Nanobody variants against an Asticcacaulis HTH iclR-type domain-containing protein

Target sequence: MIKDTDVQTKSVSGSQTLVRGLMIVEAVASGLVTLNDIAERAGLARSTAYRLASTLVEQGYLSVAPRDAGGGGYRLGDKFLRLSQQANGANG

Starting nanobody (VHH): QLQLVESGGGLVQAGGSMRLSCAASGTISDYLMGWHRQAPGKQRELVAKIFGDSTKYDDSVKGRFTISRDNTKNTVYLQMNSLKVEDTAVYYCAAYDLRNDFTSYWGQGTQVTVSS

This is the structural model for those sequences.
Amino acid sequence: MIKDTDVQTKSVSGSQTLVRGLMIVEAVASGLVTLNDIAERAGLARSTAYRLASTLVEQGYLSVAPRDAGGGGYRLGDKFLRLSQQANGANG
Amino acid sequence: QLQLVESGGGLVQAGGSMRLSCAASGTISDYLMGWHRQAPGKQRELVAKIFGDSTKYDDSVKGRFTISRDNTKNTVYLQMNSLKVEDTAVYYCAAYDLRNDFTSYWGQGTQVTVSS
Repeated sequence: MIKDTDVQTKSVSGSQTLVRGLMIVEAVASGLVTLNDIAERAGLARSTAYRLASTLVEQGYLSVAPRDAGGGGYRLGDKFLRLSQQANGANG
Repeated sequence: QLQLVESGGGLVQAGGSMRLSCAASGTISDYLMGWHRQAPGKQRELVAKIFGDSTKYDDSVKGRFTISRDNTKNTVYLQMNSLKVEDTAVYYCAAYDLRNDFTSYWGQGTQVTVSS
């Protein structure tokens, strides 16, 4: 009983990076396309948003595409579809 | 300024294969790399793109073309299999700088001609 009360320290030193990454995903999901808009919504410096967004692209959570009218764009990546299919496939 | 040079184009029979290369003058790891093509009288179209391990293809080439890159050689490849006459075009390599609002750099192009 006492053993499980607070044996682990509640360290969250890395949690800030995770939260920032999730904020970027949510900004893109809400329809924001440009790095500047995403950074502004997430309250991040542009360089920080770029680094986190690039990691999210590498991991499949975001996608990038060139646009004919200039500037590139961020979109949700295919990994969300794959994860959703895993969860829904269990339901048959 | 990043410079891109395509090579590997030429004449090939329908059903054949060809590999295009795009050599960059500098590091490409932070660029979205793409292959575009332009047939006579048509608009240039994106054929394939790669960033990190993330790849995407135009529907007309899915299953036949494969984009890849070698960051140690600063080179991007397009492996084209099961070529069709409608794949005839000038193929361009493009790099988009994700750090600078996707500022683009383009090669001069390489001709691919698929004969029946």

The site on this Asticcacaulis HTH iclR-type domain-containing protein comprised helix residues Leu35, Arg46, Tyr50, Ser54, Val57 and Glu58, strand residues Val64 and Tyr74, and loop residues Val33, Thr34, Ala65 to Asp68 and Gly73. Numbering is sequential along each chain and follows no antibody scheme. Every structure and binding outcome described here was computed, and none was measured.

Each variant was made from the incumbent, the best design up to that point. The first incumbent was the starting nanobody, which could not be placed reliably on the target.

The first variant combined Leu98Tyr and Asp101Ala in CDR3 and was predicted to bind worse. It added an aromatic ring and removed a negative charge, but neither it nor the start had a dependable pose, so no contacts explained the result.

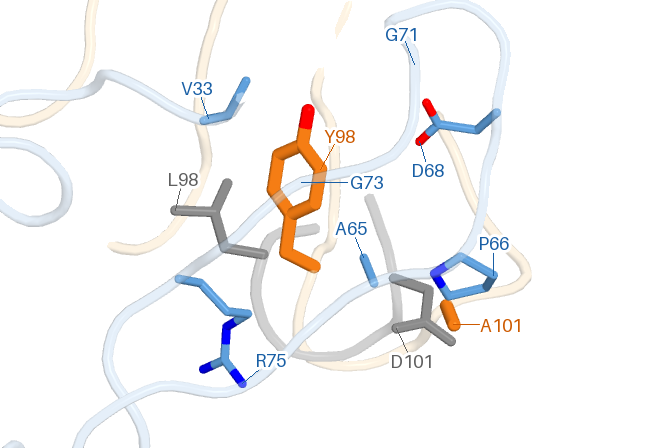
Leu98Tyr and Asp101Ala near target Val33, Pro66 and Asp68, with the old binder laid onto the new pose, old side chains gray, new ones orange and target residues blue. These views use one predicted model apiece and draw its polar contacts as dashes; the text counts only contacts that most of the models share.

Tyr96Asn with Arg99Gln, also in CDR3, gave worse predicted binding. Neutral amides replaced a ring and a positive charge. The binding mode remained uncertain, and the two effects could not be separated.

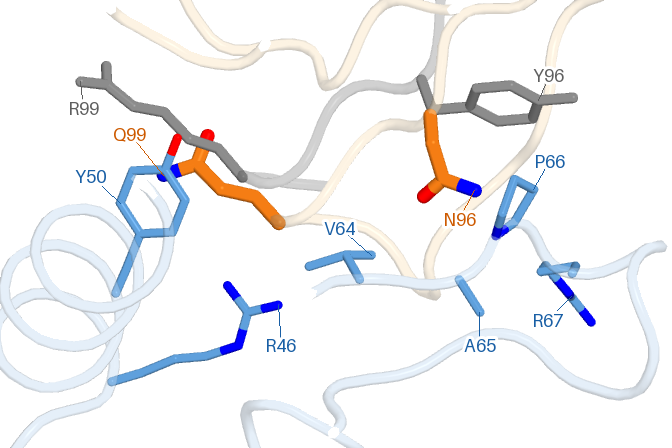
Tyr96Asn and Arg99Gln with target Arg46, Tyr50, Val64 and Pro66.

In CDR2, Phe51Ile was predicted to bind worse than the start. A branched aliphatic side chain replaced the flat ring, again without a reliable structure to interpret.

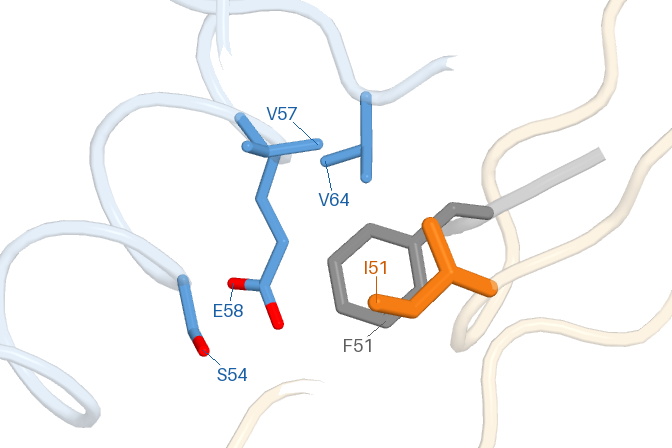
Phe51Ile with target Ser54, Val57, Glu58 and Val64.

Asp30Tyr in CDR1 made predicted binding worse. Exchanging a small acid for a large aromatic left the placement unresolved and the cause unknown.

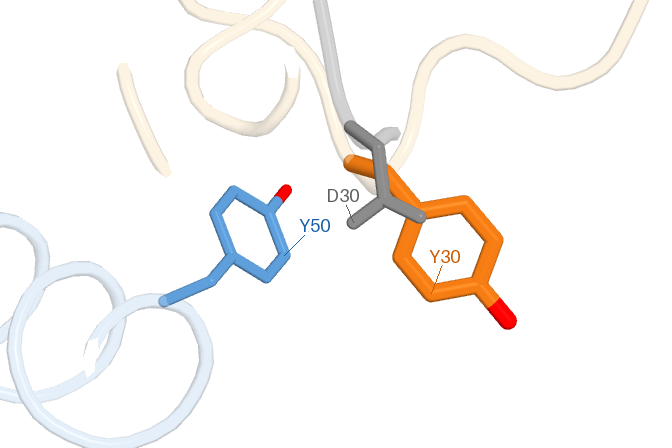
Asp30Tyr beside target Tyr50.

Asp53Thr in CDR2 was predicted to bind better and became the incumbent. The nanobody now took a well-defined pose, with its Thr53 just reaching target Glu58. An aspartate there would have brought two negative charges together, so relief of repulsion was a plausible explanation. Threonine is neutral but retains a hydroxyl suited to a polar neighbor.

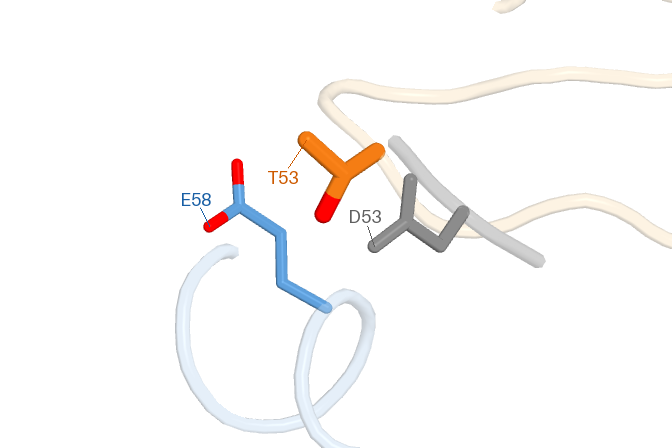
Asp53Thr beside target Glu58.

The CDR3 variant Phe102Tyr was predicted to bind worse than this new incumbent. Binder Phe102 had rested against target Val64 and the glycines from Gly71 to Gly73, whereas the variant had no reliable pose. Glycines let a ring lie close to the backbone, and that fit may have left no room for an added hydroxyl.

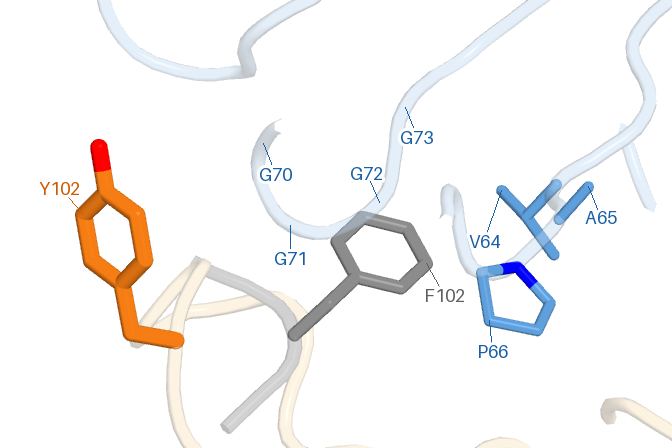
Phe102Tyr laid onto the earlier design's pose, with target Val64, Pro66 and Gly70 to Gly73.

Pairing Phe51Tyr with Gly52Ser in CDR2 led to worse predicted binding. In the incumbent, Phe51 lay against target Ser54 and Val57, and Gly52 grazed target Glu58. With both substitutions the pose became uncertain. Each added a hydroxyl near the target helix, and either could have crowded it or been costly to bury.

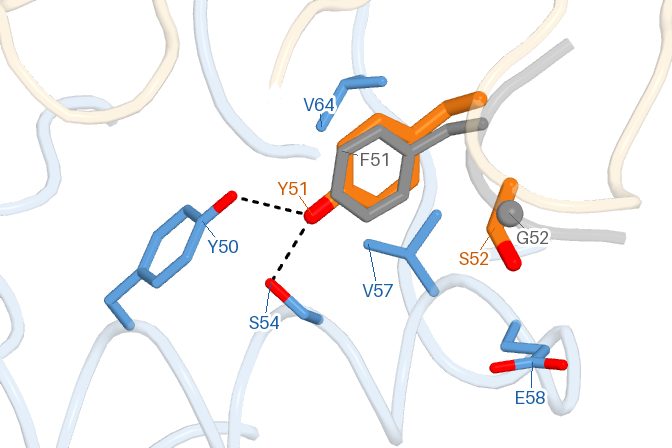
Phe51Tyr and Gly52Ser with target Tyr50, Ser54, Val57 and Glu58.

A variant carrying Tyr96Arg and Leu98Ile was predicted to bind far worse. Binder Tyr96 had covered target Pro66, and binder Leu98 had met target Tyr50 and Val64. No dependable pose remained. Arginine put a charge where a ring had met a nonpolar surface, while isoleucine moved a branch closer to the backbone, and either might have spoiled the packing.

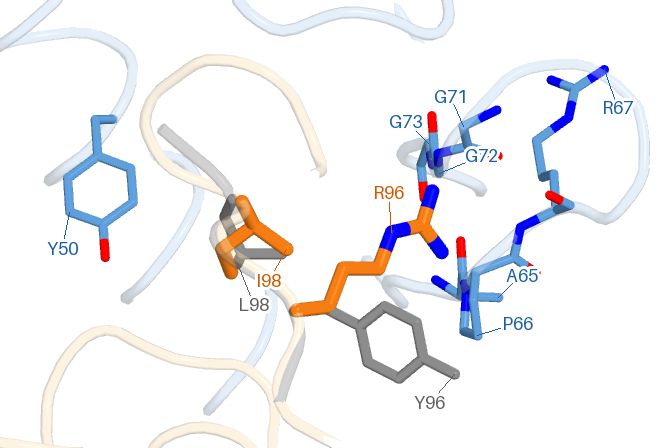
Tyr96Arg and Leu98Ile laid onto the earlier design's pose, with target Tyr50, Ala65, Pro66 and Arg67.

With Asp30Ser in CDR1 and Asp101Ser in CDR3, predicted binding was far worse. Binder Asp30 had formed a hydrogen bond to target Tyr50, while binder Asp101 had only brushed target Gly71 and Gly72. The variant could not be placed with confidence. Serine may have been too short to keep that hydrogen bond, although the loss could not be assigned to either position.

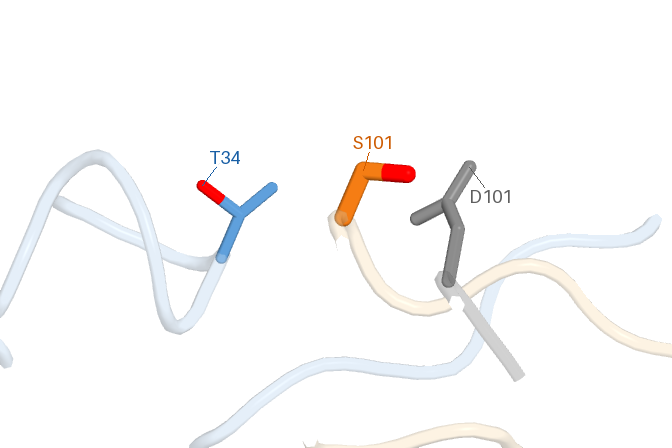
Asp101Ser beside target Thr34.

Thr53Asp together with Arg99Pro was predicted to bind far worse. The incumbent's Arg99 had leaned on target Tyr50 and hydrogen-bonded through its backbone to target Arg46, and its Thr53 had sat at the edge of target Glu58. The variant lost its defined pose. Restoring the acid near that glutamate probably hurt, and proline may also have constrained CDR3 unfavorably.

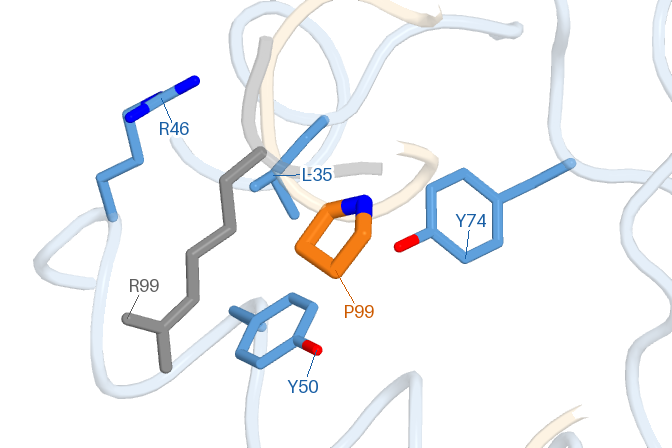
Arg99Pro laid onto the earlier design's pose, with target Leu35, Arg46, Tyr50 and Tyr74.

Arg99Lys alone gave worse predicted binding. The contacts with target Arg46 and Tyr50 gave way to an uncertain pose. Since lysine kept the positive charge, charge alone seemed insufficient. Arginine's longer reach and flat guanidinium group may have suited the surface around the tyrosine better.

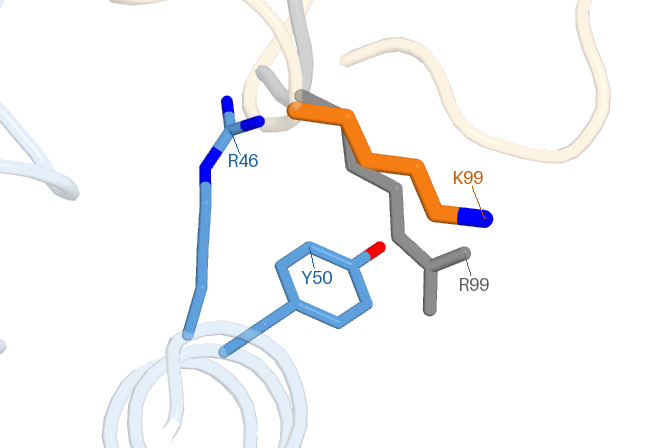
Arg99Lys with target Arg46 and Tyr50.

The Asp101Leu variant was predicted to bind far worse. It had no reliable placement, and the aspartate's faint contact with target Gly71 and Gly72 did not explain so large a loss. The acid may have supported the shape of CDR3 or suited a position exposed to water.

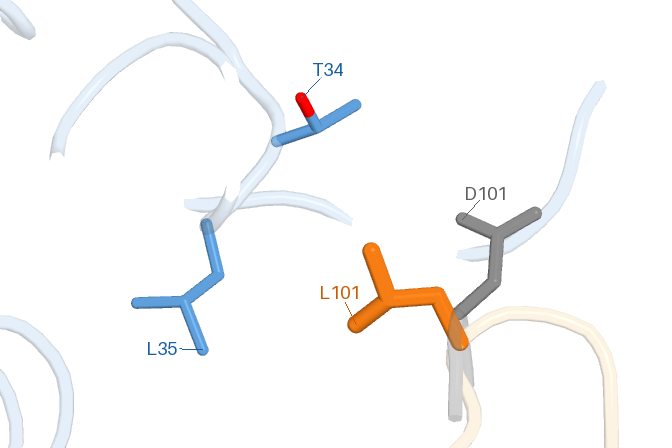
Asp101Leu laid onto the earlier design's pose, with target Thr34 and Leu35.

In CDR1, Leu32Met worsened predicted binding. Binder Leu32 had made a hydrophobic contact with target Val64, and with methionine the pose was unresolved. Both side chains are nonpolar, so the compact, branched leucine probably fitted better than a longer, more flexible chain.

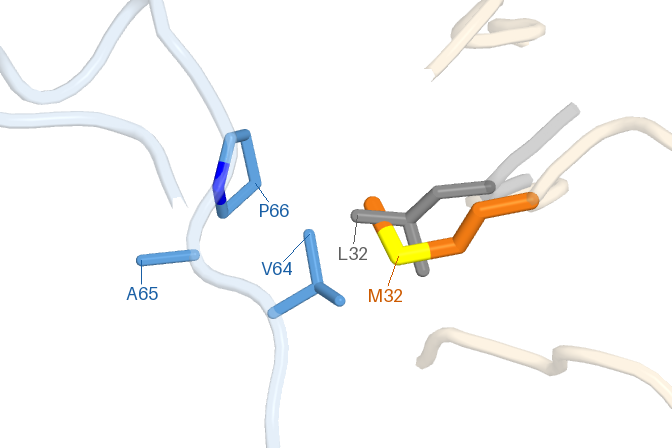
Leu32Met with target Val64, Ala65 and Pro66.

Tyr96Phe was predicted to bind far worse. Binder Tyr96 had sat against target Pro66, a common pairing of rings, yet phenylalanine did not sustain a clear pose. This pointed to a role for the hydroxyl that the proline contact alone did not explain.

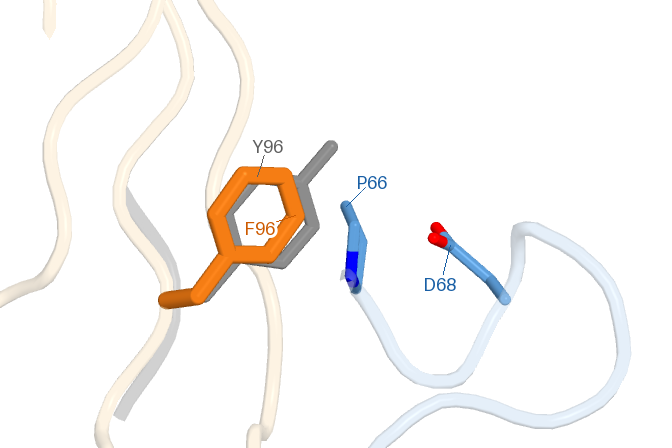
Tyr96Phe with target Pro66 and Asp68.

For Phe51Leu, the prediction was far worse binding. The binder's ring had lain across target Ser54 and Val57, and the leucine variant had no settled position. Leucine preserved hydrophobicity, but presumably lacked the breadth and flatness to cover this face of the helix.

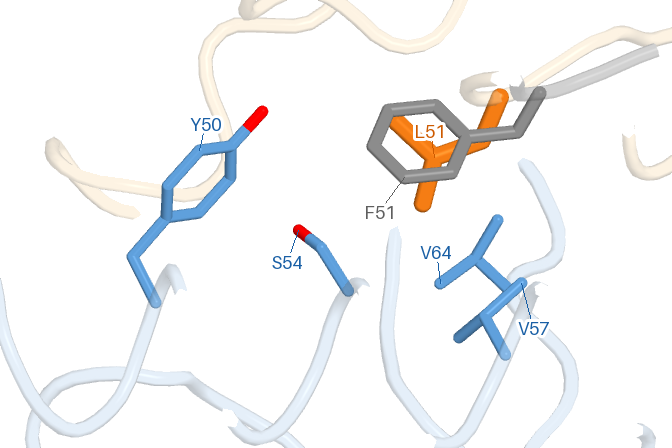
Phe51Leu with target Tyr50, Ser54, Val57 and Val64.

Phe51Trp was predicted to bind far worse as well. The same contacts gave way to an unreliable pose, although the side chain remained aromatic. Taken with the isoleucine and leucine results, this suggested a space fitted to phenylalanine in both size and shape.

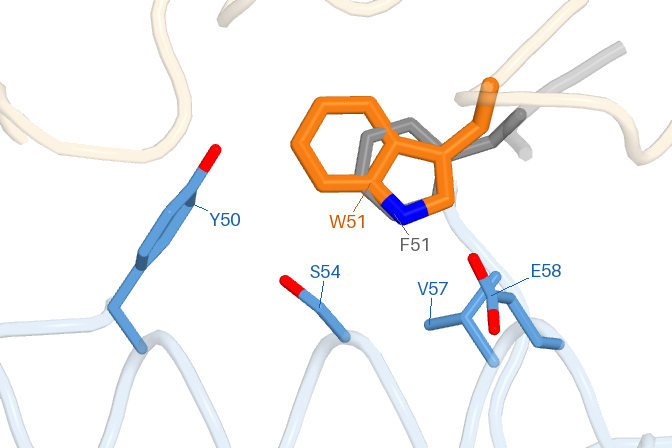
Phe51Trp with target Tyr50, Ser54, Val57 and Glu58.

Ser54Val in the binder's CDR2 was predicted to bind better, and it was carried forward alongside Thr53. The serine had contacted target Val57, whereas the valine lay against target Glu58. Its methyl groups may have offered more nonpolar surface to the helix, including the aliphatic stem of the glutamate.

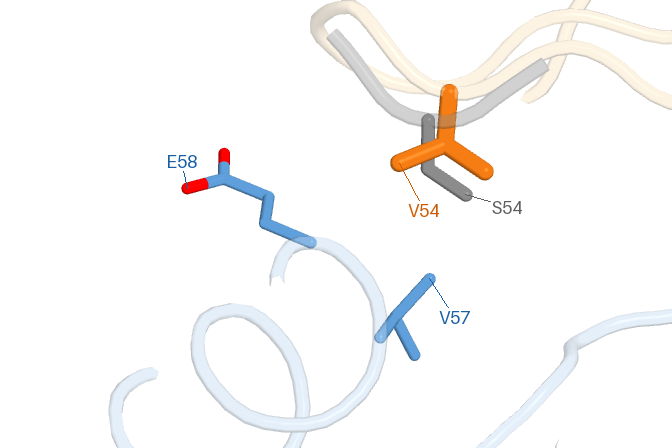
Binder Ser54Val with target Val57 and Glu58.

Combining Gly52Leu in CDR2 with Leu98Pro in CDR3 gave far better predicted binding, and this variant became the incumbent. Where binder Gly52 had scarcely reached target Glu58, leucine packed against both target Ser54 and Glu58. Binder position 98 exchanged leucine's contact with target Val64 for proline's contact with target Tyr74.

Other contacts shifted too. Binder Asp30 gained packing against target Tyr50, and binder Phe51 left target Ser54 while gaining target Tyr50 and Val64. Leucine may have filled space that glycine left empty, and proline may have stiffened CDR3 while presenting its ring to a tyrosine. Neither substitution was tried alone, so the credit belonged to the pair.

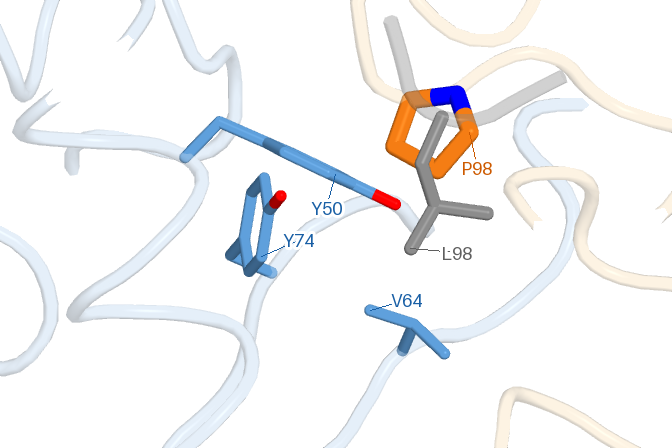
Leu98Pro with target Tyr50, Val64 and Tyr74.

On that background, Arg99Ile was predicted to bind worse. Isoleucine retained the arginine's packing against target Leu35 and Tyr50, but the backbone hydrogen bond to target Arg46 disappeared, as did the contact between binder Pro98 and target Tyr74. As with lysine, losing arginine's particular shape may have changed how the loop sat on the target.

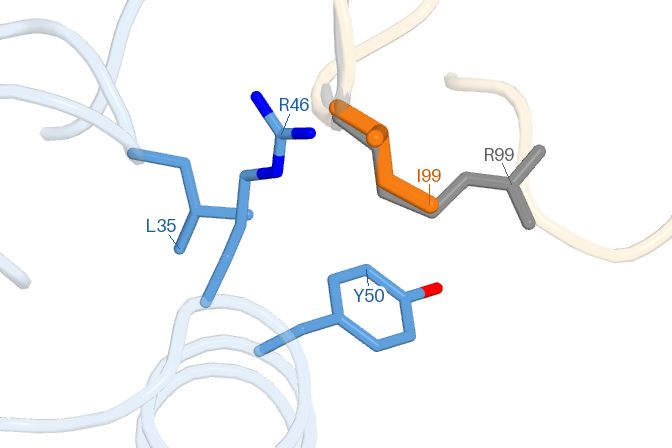
Arg99Ile with target Leu35, Arg46 and Tyr50.

The best design in the series carried Gly52Leu, Asp53Thr, Ser54Val and Leu98Pro. It was predicted to bind far better than the start, with a confidently modelled interface.

Final sequence: QLQLVESGGGLVQAGGSMRLSCAASGTISDYLMGWHRQAPGKQRELVAKIFLTVTKYDDSVKGRFTISRDNTKNTVYLQMNSLKVEDTAVYYCAAYDPRNDFTSYWGQGTQVTVSS

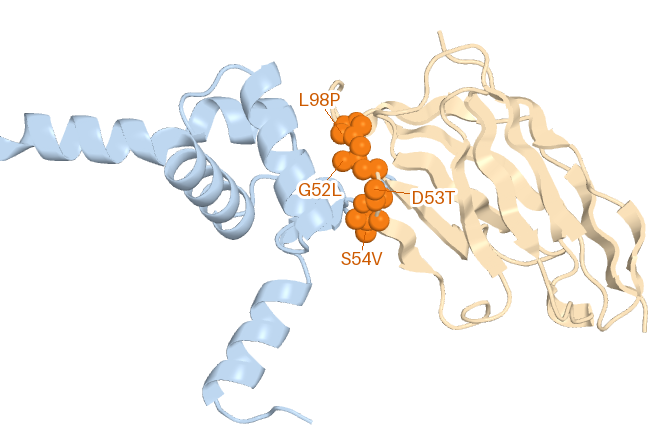
The whole final complex, with the target pale blue, the binder pale orange and side chains that differ from the start shown as orange spheres.

Overall, the predictions favored an uncharged, largely hydrophobic stretch of CDR2 against the target helix from Tyr50 to Glu58. Binder Phe51 covered target Tyr50, Val57 and the nearby Val64, while binder Leu52 and Val54 supplied aliphatic packing along the helix. Binder Thr53 provided a neutral hydrogen-bond partner for target Glu58. The support for binder Leu52 came only in combination with Pro98, which met target Tyr74.

Along the target's strand and loop, the favored design enclosed target Pro66 with binder Leu32, Tyr96 and framework Leu46. Binder Lys49 hydrogen-bonded to the backbone of target Val64, and binder Phe102 lay against target Val64, Arg67, Gly73 and Tyr74. Charged residues completed the interface: binder Asp30 hydrogen-bonded to target Tyr50, binder Arg99 engaged target Leu35, Arg46 and Tyr50, and binder Asp101 rested on target Thr34.

The predictions argued against an acid at binder position 53, leucine in place of Asp101, and either an aliphatic side chain or a larger ring at 51. They also disfavored the seemingly conservative Leu32Met, Tyr96Phe, Arg99Lys and Phe102Tyr, suggesting that at these positions the target needs a particular side-chain shape as well as the same chemical class.